Interviewer: The target is a DUF2249 domain-containing protein from Halomicrobium.

Target sequence: MPAETLDLREVPPPQRHPMIHEAFQTLDSGEALEIVNDHEPKPLFYEFQAEVEAFDAEGYSCEERDDGNYVARLPKA

Starting minibinder: NNNFADGLSEEEKDSYLKIFTAQFVFARRQIRESKDGDSESVRAYKERVEILKILLIQLAPDDLEFIAMLNQ

Co-folded model of the target and the binder:
Amino acid sequence: MPAETLDLREVPPPQRHPMIHEAFQTLDSGEALEIVNDHEPKPLFYEFQAEVEAFDAEGYSCEERDDGNYVARLPKA
Amino acid sequence: NNNFADGLSEEEKDSYLKIFTAQFVFARRQIRESKDGDSESVRAYKERVEILKILLIQLAPDDLEFIAMLNQ
């Protein structure tokens, strides 16, 4: 299942949410967007759960790497 | 101190963050989808959005990308 990866760590904060939403919108059903961030993106998860109908919240996952960065997986239904 | 989040446990902060984010998204959608931008209900939603921004920023003050989204 193909996925796109967005590394947000060098993206200015105001640009991050628009990039995430645009990338998610271009996914096909059954694909997932992967994001890499320097903190756990829990507010993002709540926003997606509330606003993005195609988001499969039950398939959401977030993993903390050994270096303290976070990798989240946002599946598209 | 005018910070709502001072003294909340991490569990309490997370619960409020979830609830207030959903309310914010809903209110902003009601404003966006309204045909009459000056109706009493739209004005009420606009006031609610501003209150929720304040509370959400206090709950997640270090999440700069979230804060930027709230102000868009």

Every structure and binding effect here is computed rather than measured.

The first mutant changes the binder's alanine 60 to tryptophan and glutamate 65 to glutamine. What happens?

Designer: Ala60, in a loop, only grazes the target's Pro43. Glu65, on helix 3, lies against target Pro13, Arg16 and His17, with a salt bridge to Arg16 and hydrogen bonds to His17 and Asn37. Predicted binding is improved, and this mutant becomes the parent. Trp60 rests on the target's Lys42 and Pro43, Gln65 hydrogen-bonds to Arg16 and Asn37 and touches His39, and binder Leu17 now reaches Lys42. The large indole probably covers surface that alanine leaves open, though either substitution could be responsible.

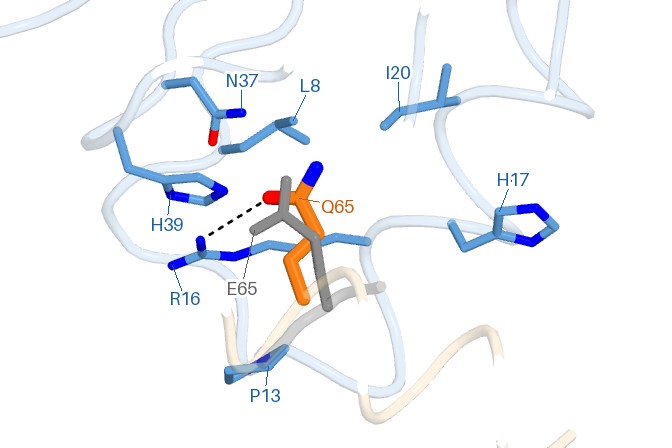
Glutamate 65 to glutamine, with the old side chain gray, the new one orange, and target residues, including Arg16, His17, Asn37 and His39, blue. Each close-up shows one of several predicted models, with close polar atoms joined by dashes; the discussion ignores those that don't recur across predictions.

Interviewer: What about leucine 17 to valine with tryptophan 60 to valine?

Designer: Leu17, on helix 1, contacts the target's Lys42, Pro43 and Tyr46, and Trp60 shares Lys42 and Pro43. Predicted binding is greatly reduced, and no reliable bound arrangement emerges. The valines are probably too short to cover this shared patch.

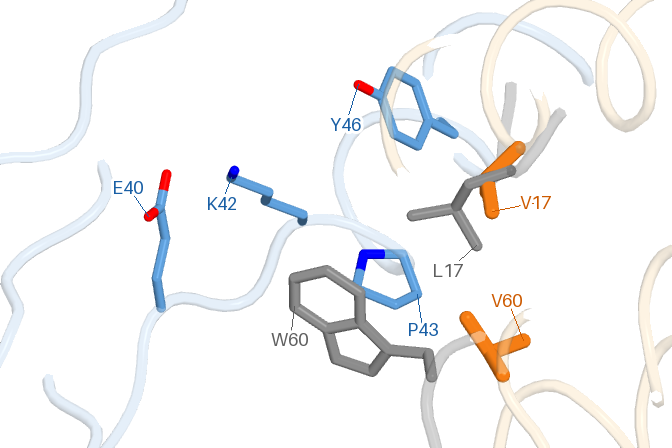
Leucine 17 and tryptophan 60 to valine, beside target Glu40, Lys42, Pro43 and Tyr46.

Interviewer: And aspartate 14 to proline with leucine 64 to phenylalanine?

Designer: Asp14, on helix 1, forms a salt bridge with target Lys42 and a hydrogen bond with Tyr46. Leu64, on helix 3, touches target Pro13. The pair sharply reduces predicted binding, leaving the binder's placement uncertain. Proline removes the charge and may distort the helix, but the phenylalanine could also contribute.

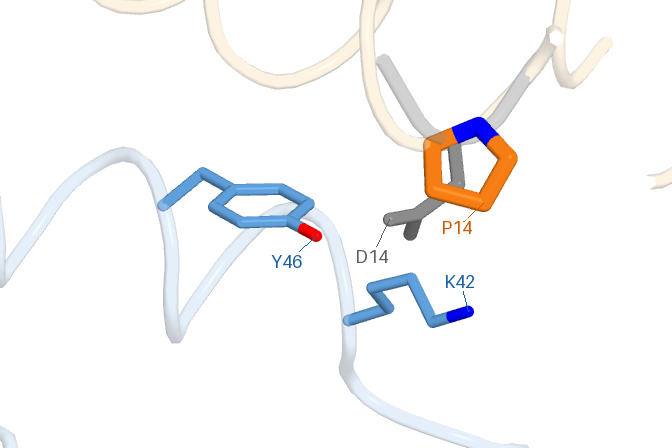
Aspartate 14 to proline, overlaid on the parent's pose near target Lys42 and Tyr46.

Interviewer: How does tryptophan 60 to alanine fare alongside leucine 64 to glycine?

Designer: Trp60 covers the target's Lys42 and Pro43, while Leu64 meets its Pro13. Predicted binding is much reduced, with no convincing complex. Both substitutions strip away nonpolar surface facing a target proline, and glycine may also loosen helix 3.

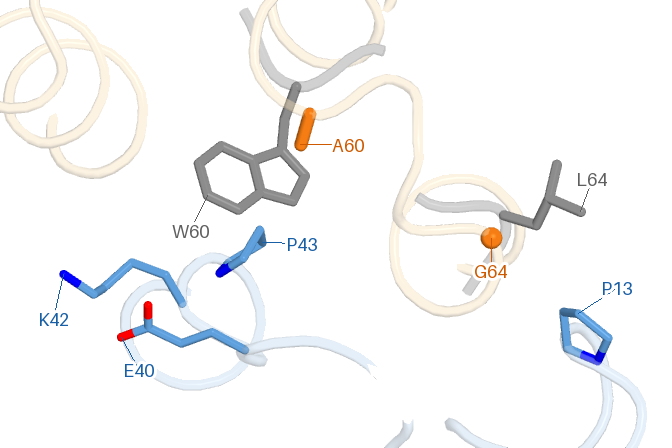
Tryptophan 60 to alanine and leucine 64 to glycine, with target Pro13, Glu40, Lys42 and Pro43.

Interviewer: What does methionine 69 to tyrosine do?

Designer: Met69, on helix 3, sits against the target's His17 and Glu47. The substitution improves predicted binding and joins the parent. Tyr69 keeps the same partners, while binder Asp14 settles against target Lys42 and binder Gln72 against target Pro18. A rigid ring with a polar hydroxyl plausibly suits a histidine and a glutamate better than flexible methionine does.

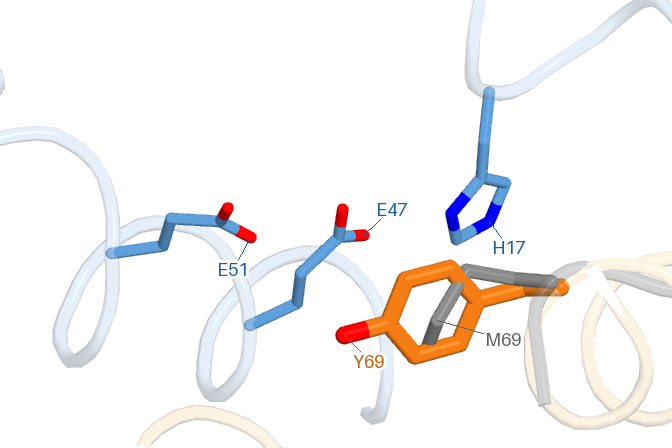
Methionine 69 to tyrosine, near target His17, Glu47 and Glu51.

Interviewer: Suppose the binder's valine 42 and glutamate 47 both change to alanine.

Designer: Both lie on helix 2, without lasting contact with the target. Predicted binding is essentially unchanged, so the parent stays. The alanines make no contact either. A salt bridge between binder Arg32 and target Glu51 disappears, which suggests it contributes little.

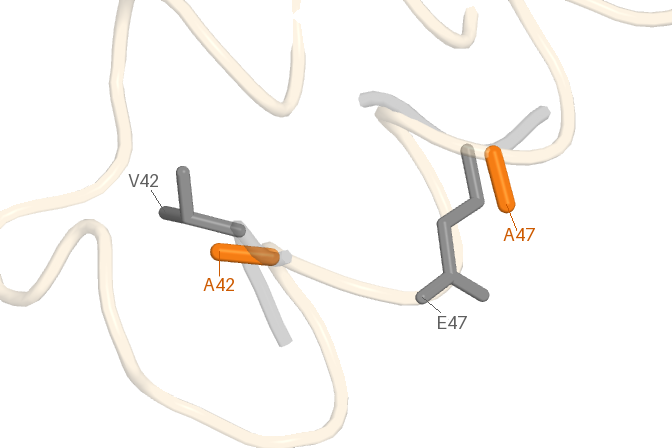
The binder's valine 42 to alanine and glutamate 47 to alanine, with no target residue close enough to draw.

Interviewer: What comes of threonine 21 to tyrosine with aspartate 63 to tyrosine?

Designer: Thr21, on helix 1, nestles against target Tyr46 and Glu47, and the loop residue Asp63 hydrogen-bonds to target His39. Here predicted binding is severely reduced, and the binder has no dependable position. The rings may be too bulky for sites that hold short polar side chains, although their effects cannot be separated.

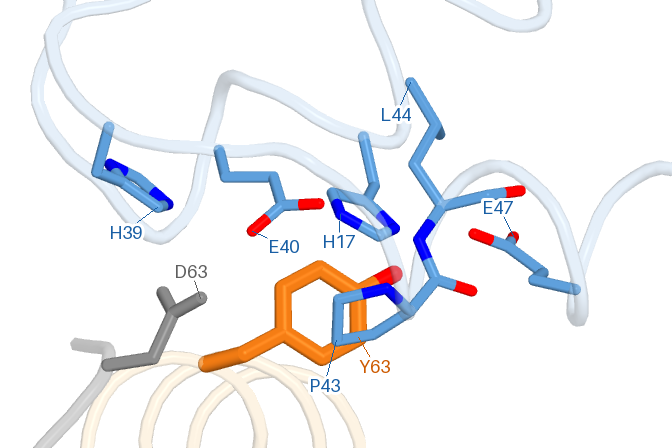
Aspartate 63 to tyrosine, overlaid on the parent's pose, with target residues including His39, Glu40 and Pro43.

Interviewer: And asparagine 2 to glutamate with arginine 28 to lysine?

Designer: Neither Asn2, in the opening loop, nor Arg28, on helix 1, steadily touches the target. Predicted binding stays about the same, and the parent is kept. The new side chains also stay clear, and binder Gln72 leaves target Pro18 at little apparent cost.

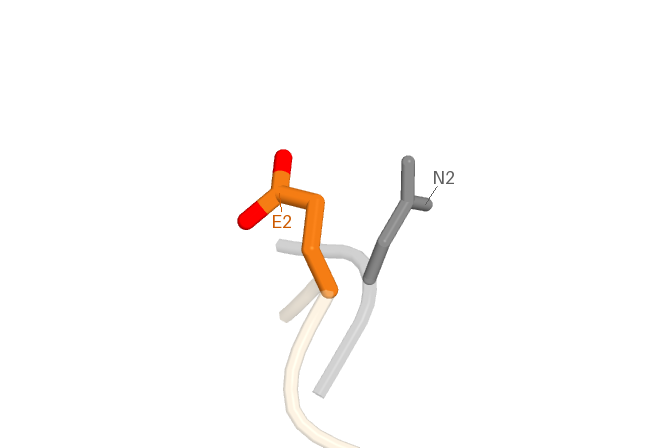
Asparagine 2 to glutamate, with no target residue close enough to draw.

Interviewer: What about valine 49 to alanine with isoleucine 54 to proline?

Designer: Both are helix 2 positions with no persistent target partner. Predicted binding is improved, and both substitutions are carried forward. Neither new residue reaches the target. Binder Ala68 gains contact with target Pro13, while binder Asp14 and Gln72 lose their packing against Lys42 and Pro18, respectively. Proline might reshape helix 2 and shift its neighbours, but the contacts do not explain the gain.

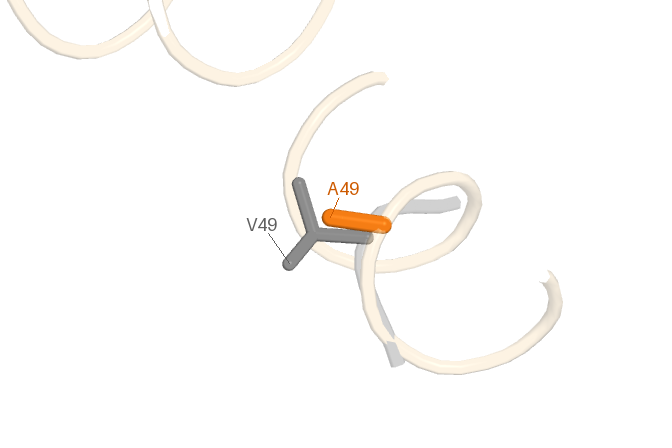
Valine 49 to alanine, with no target residue close enough to draw.

Interviewer: How does aspartate 6 to glutamate do with tryptophan 60 to alanine?

Designer: Asp6 is a loop residue off the interface, whereas Trp60 now spans the target's Glu40, Lys42 and Pro43. The result is a large reduction in predicted binding. Glu6 finds no partner, Ala60 only brushes Pro43, and binder Leu17 slips from Lys42 to Pro43. Losing the indole is the likelier cause.

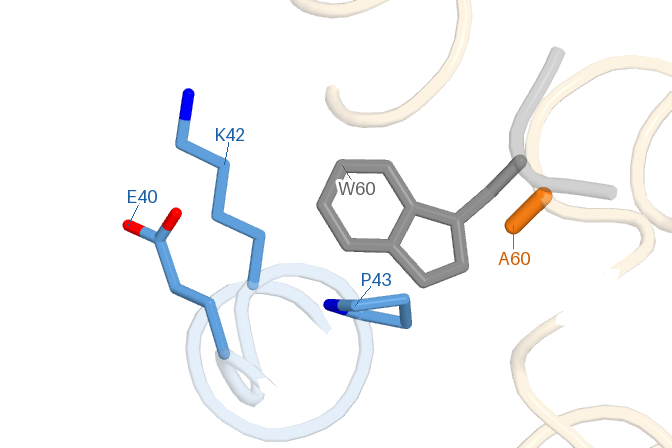
Tryptophan 60 to alanine, beside target Glu40, Lys42 and Pro43.

Interviewer: Take lysine 18 to glutamate with valine 25 to leucine.

Designer: Both are on helix 1, Lys18 lying along target Tyr46 and Val25 against target Glu47, Ala50 and Glu51. Predicted binding is strongly reduced, without a trustworthy model of the complex. Glutamate may cover the tyrosine ring less well than lysine does, and leucine may crowd the valine's site.

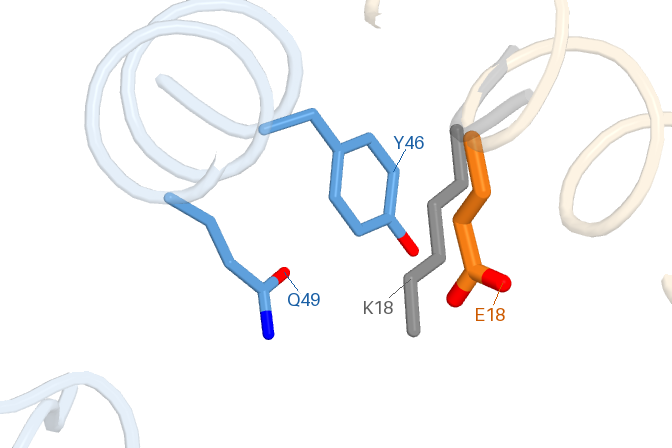
Lysine 18 to glutamate, overlaid on the parent's pose near target Tyr46 and Gln49.

Interviewer: And lysine 18 to valine alone?

Designer: This replaces the same partner of target Tyr46. By itself it greatly reduces predicted binding, and no clear binding mode remains. Lysine's long, positively charged side chain probably suits the aromatic ring. Both valine and glutamate lack that reach and charge, and valine is also less comfortable in a helix.

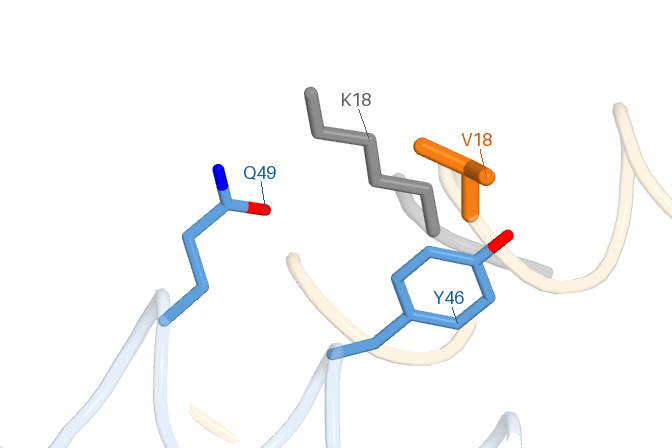
Lysine 18 to valine, near target Tyr46 and Gln49.

Interviewer: What follows from aspartate 63 to glutamate with phenylalanine 66 to leucine?

Designer: Asp63 hydrogen-bonds to the target's His39, and Phe66, on helix 3, leans on its Pro43. Predicted binding is heavily reduced, and the binder cannot be placed with confidence. Both substitutions preserve the general chemistry, so shape probably matters: a longer acid may misalign the hydrogen bond, or the proline may need a flat ring against it.

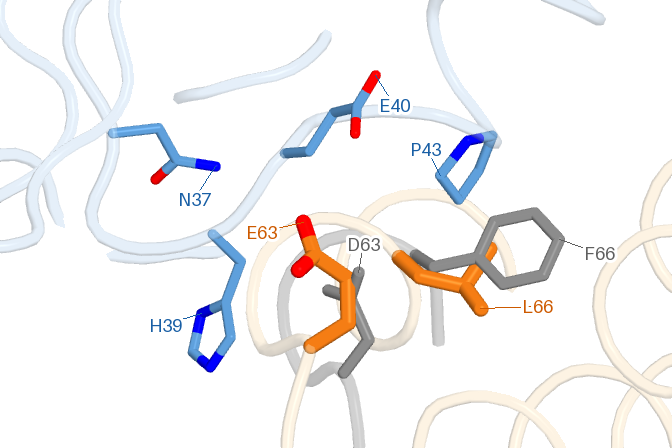
Aspartate 63 to glutamate and phenylalanine 66 to leucine, with target Asn37, His39, Glu40 and Pro43.

Interviewer: How about arginine 48 to isoleucine with tryptophan 60 to alanine?

Designer: Arg48, on helix 2, has no regular target contact, while Trp60 lies across target Glu40, Lys42 and Pro43. This mutant's predicted binding is far below the parent's. Ile48 stays off the interface and Ala60 scarcely reaches Pro43. Binder Leu17 trades Lys42 for Pro43, and added packing of binder Asp14 against Lys42 apparently cannot replace the ring.

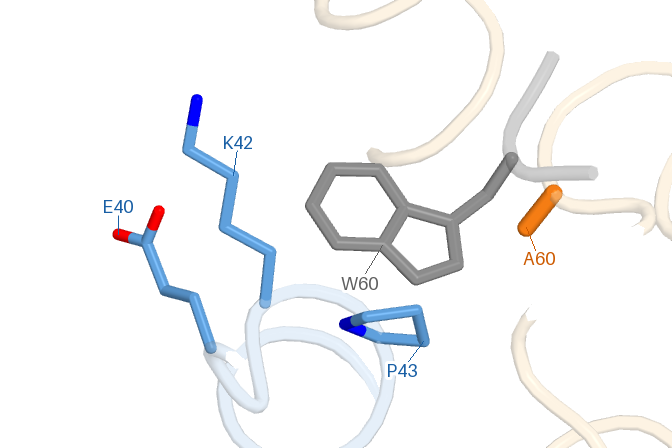
Tryptophan 60 to alanine, with target Glu40, Lys42 and Pro43.

Interviewer: And phenylalanine 26 to histidine with tryptophan 60 to alanine?

Designer: Phe26, on helix 1, does not engage the target, and Trp60 covers the same patch as before. Once more, predicted binding is greatly reduced. His26 makes no contact, Ala60 skims target Pro43, and binder Asp14 and Leu17 shift as in the previous mutant. The alanine never appears as a lone substitution, but the same loss with different companions points to Trp60 as an anchor.

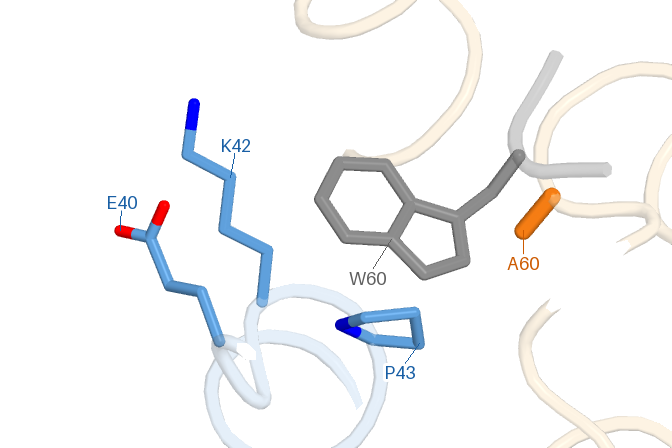
Tryptophan 60 to alanine, facing target Glu40, Lys42 and Pro43.

Interviewer: What does aspartate 14 to leucine do?

Designer: Asp14 pairs with the charge of target Lys42 and hydrogen-bonds to Tyr46. Predicted binding is reduced. Leu14 lies against Lys42 but makes neither polar interaction, so nonpolar contact seems an incomplete replacement for the carboxylate.

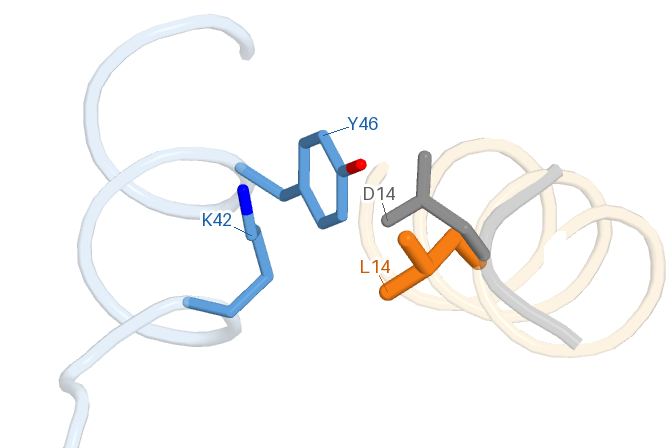
Aspartate 14 to leucine, beside target Lys42 and Tyr46.

Interviewer: And arginine 29 to isoleucine with leucine 64 to phenylalanine?

Designer: In this parent, Arg29 on helix 1 hydrogen-bonds to the backbone of target Ala50, and Leu64 meets target Pro13. Together the substitutions reduce predicted binding. Ile29 touches target Glu51 instead, while Phe64 stays on Pro13. The lost hydrogen bond or the added bulk could be the cost. Since a complex is still modelled with Phe64, proline at binder position 14 looks the likelier source of the earlier, larger loss.

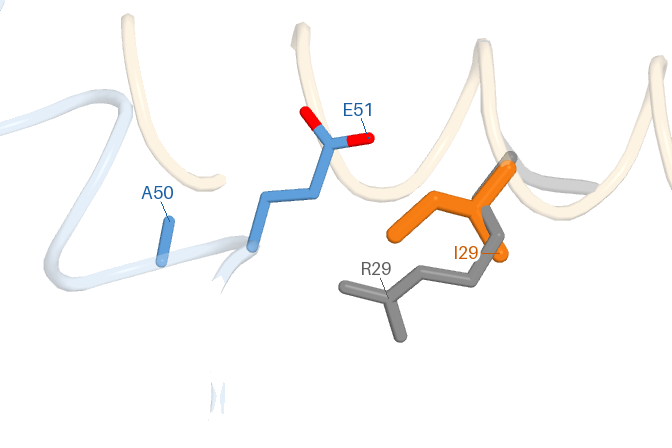
Arginine 29 to isoleucine, near target Ala50 and Glu51.

Interviewer: Which design comes out best overall?

Designer: The current parent, which combines alanine 60 to tryptophan, glutamate 65 to glutamine, methionine 69 to tyrosine, valine 49 to alanine and isoleucine 54 to proline. Its predicted binding is greatly improved over the start, and its interface is modelled with confidence.

Final sequence: NNNFADGLSEEEKDSYLKIFTAQFVFARRQIRESKDGDSESVRAYKERAEILKPLLIQLWPDDLQFIAYLNQ

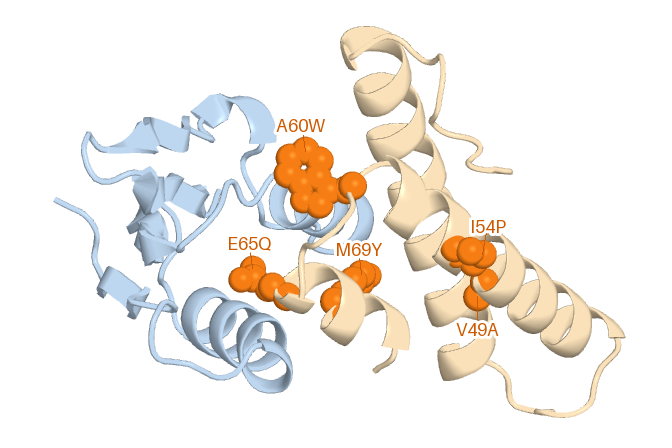
The final complex, with the target pale blue, the binder pale orange, and side chains that differ from the start as orange spheres.

Interviewer: So what does this target want from a binder?

Designer: The predictions favor broad coverage of the target's Lys42, Pro43 and Tyr46. On the binder, that means a large aromatic at 60, leucine at 17, a long lysine at 18 and a carboxylate at 14. They also favor tyrosine over methionine at 69, against target His17 and Glu47.

Paired substitutions give less certain support to compact binder residues at 21 and 25, aspartate at 63 for target His39, phenylalanine at 66 for Pro43, leucine at 64 for Pro13, glutamine at 65 for Arg16 and Asn37, and arginine at 29 for the Ala50 backbone. The binder's Ala49 and Pro54 are favored together, apparently acting indirectly.

The predictions argue against shrinking the side chains over that central patch, removing the charge at 14, or forcing bulky rings into 21 and 63 together. Even conservative substitutions at the interface can carry a large predicted cost.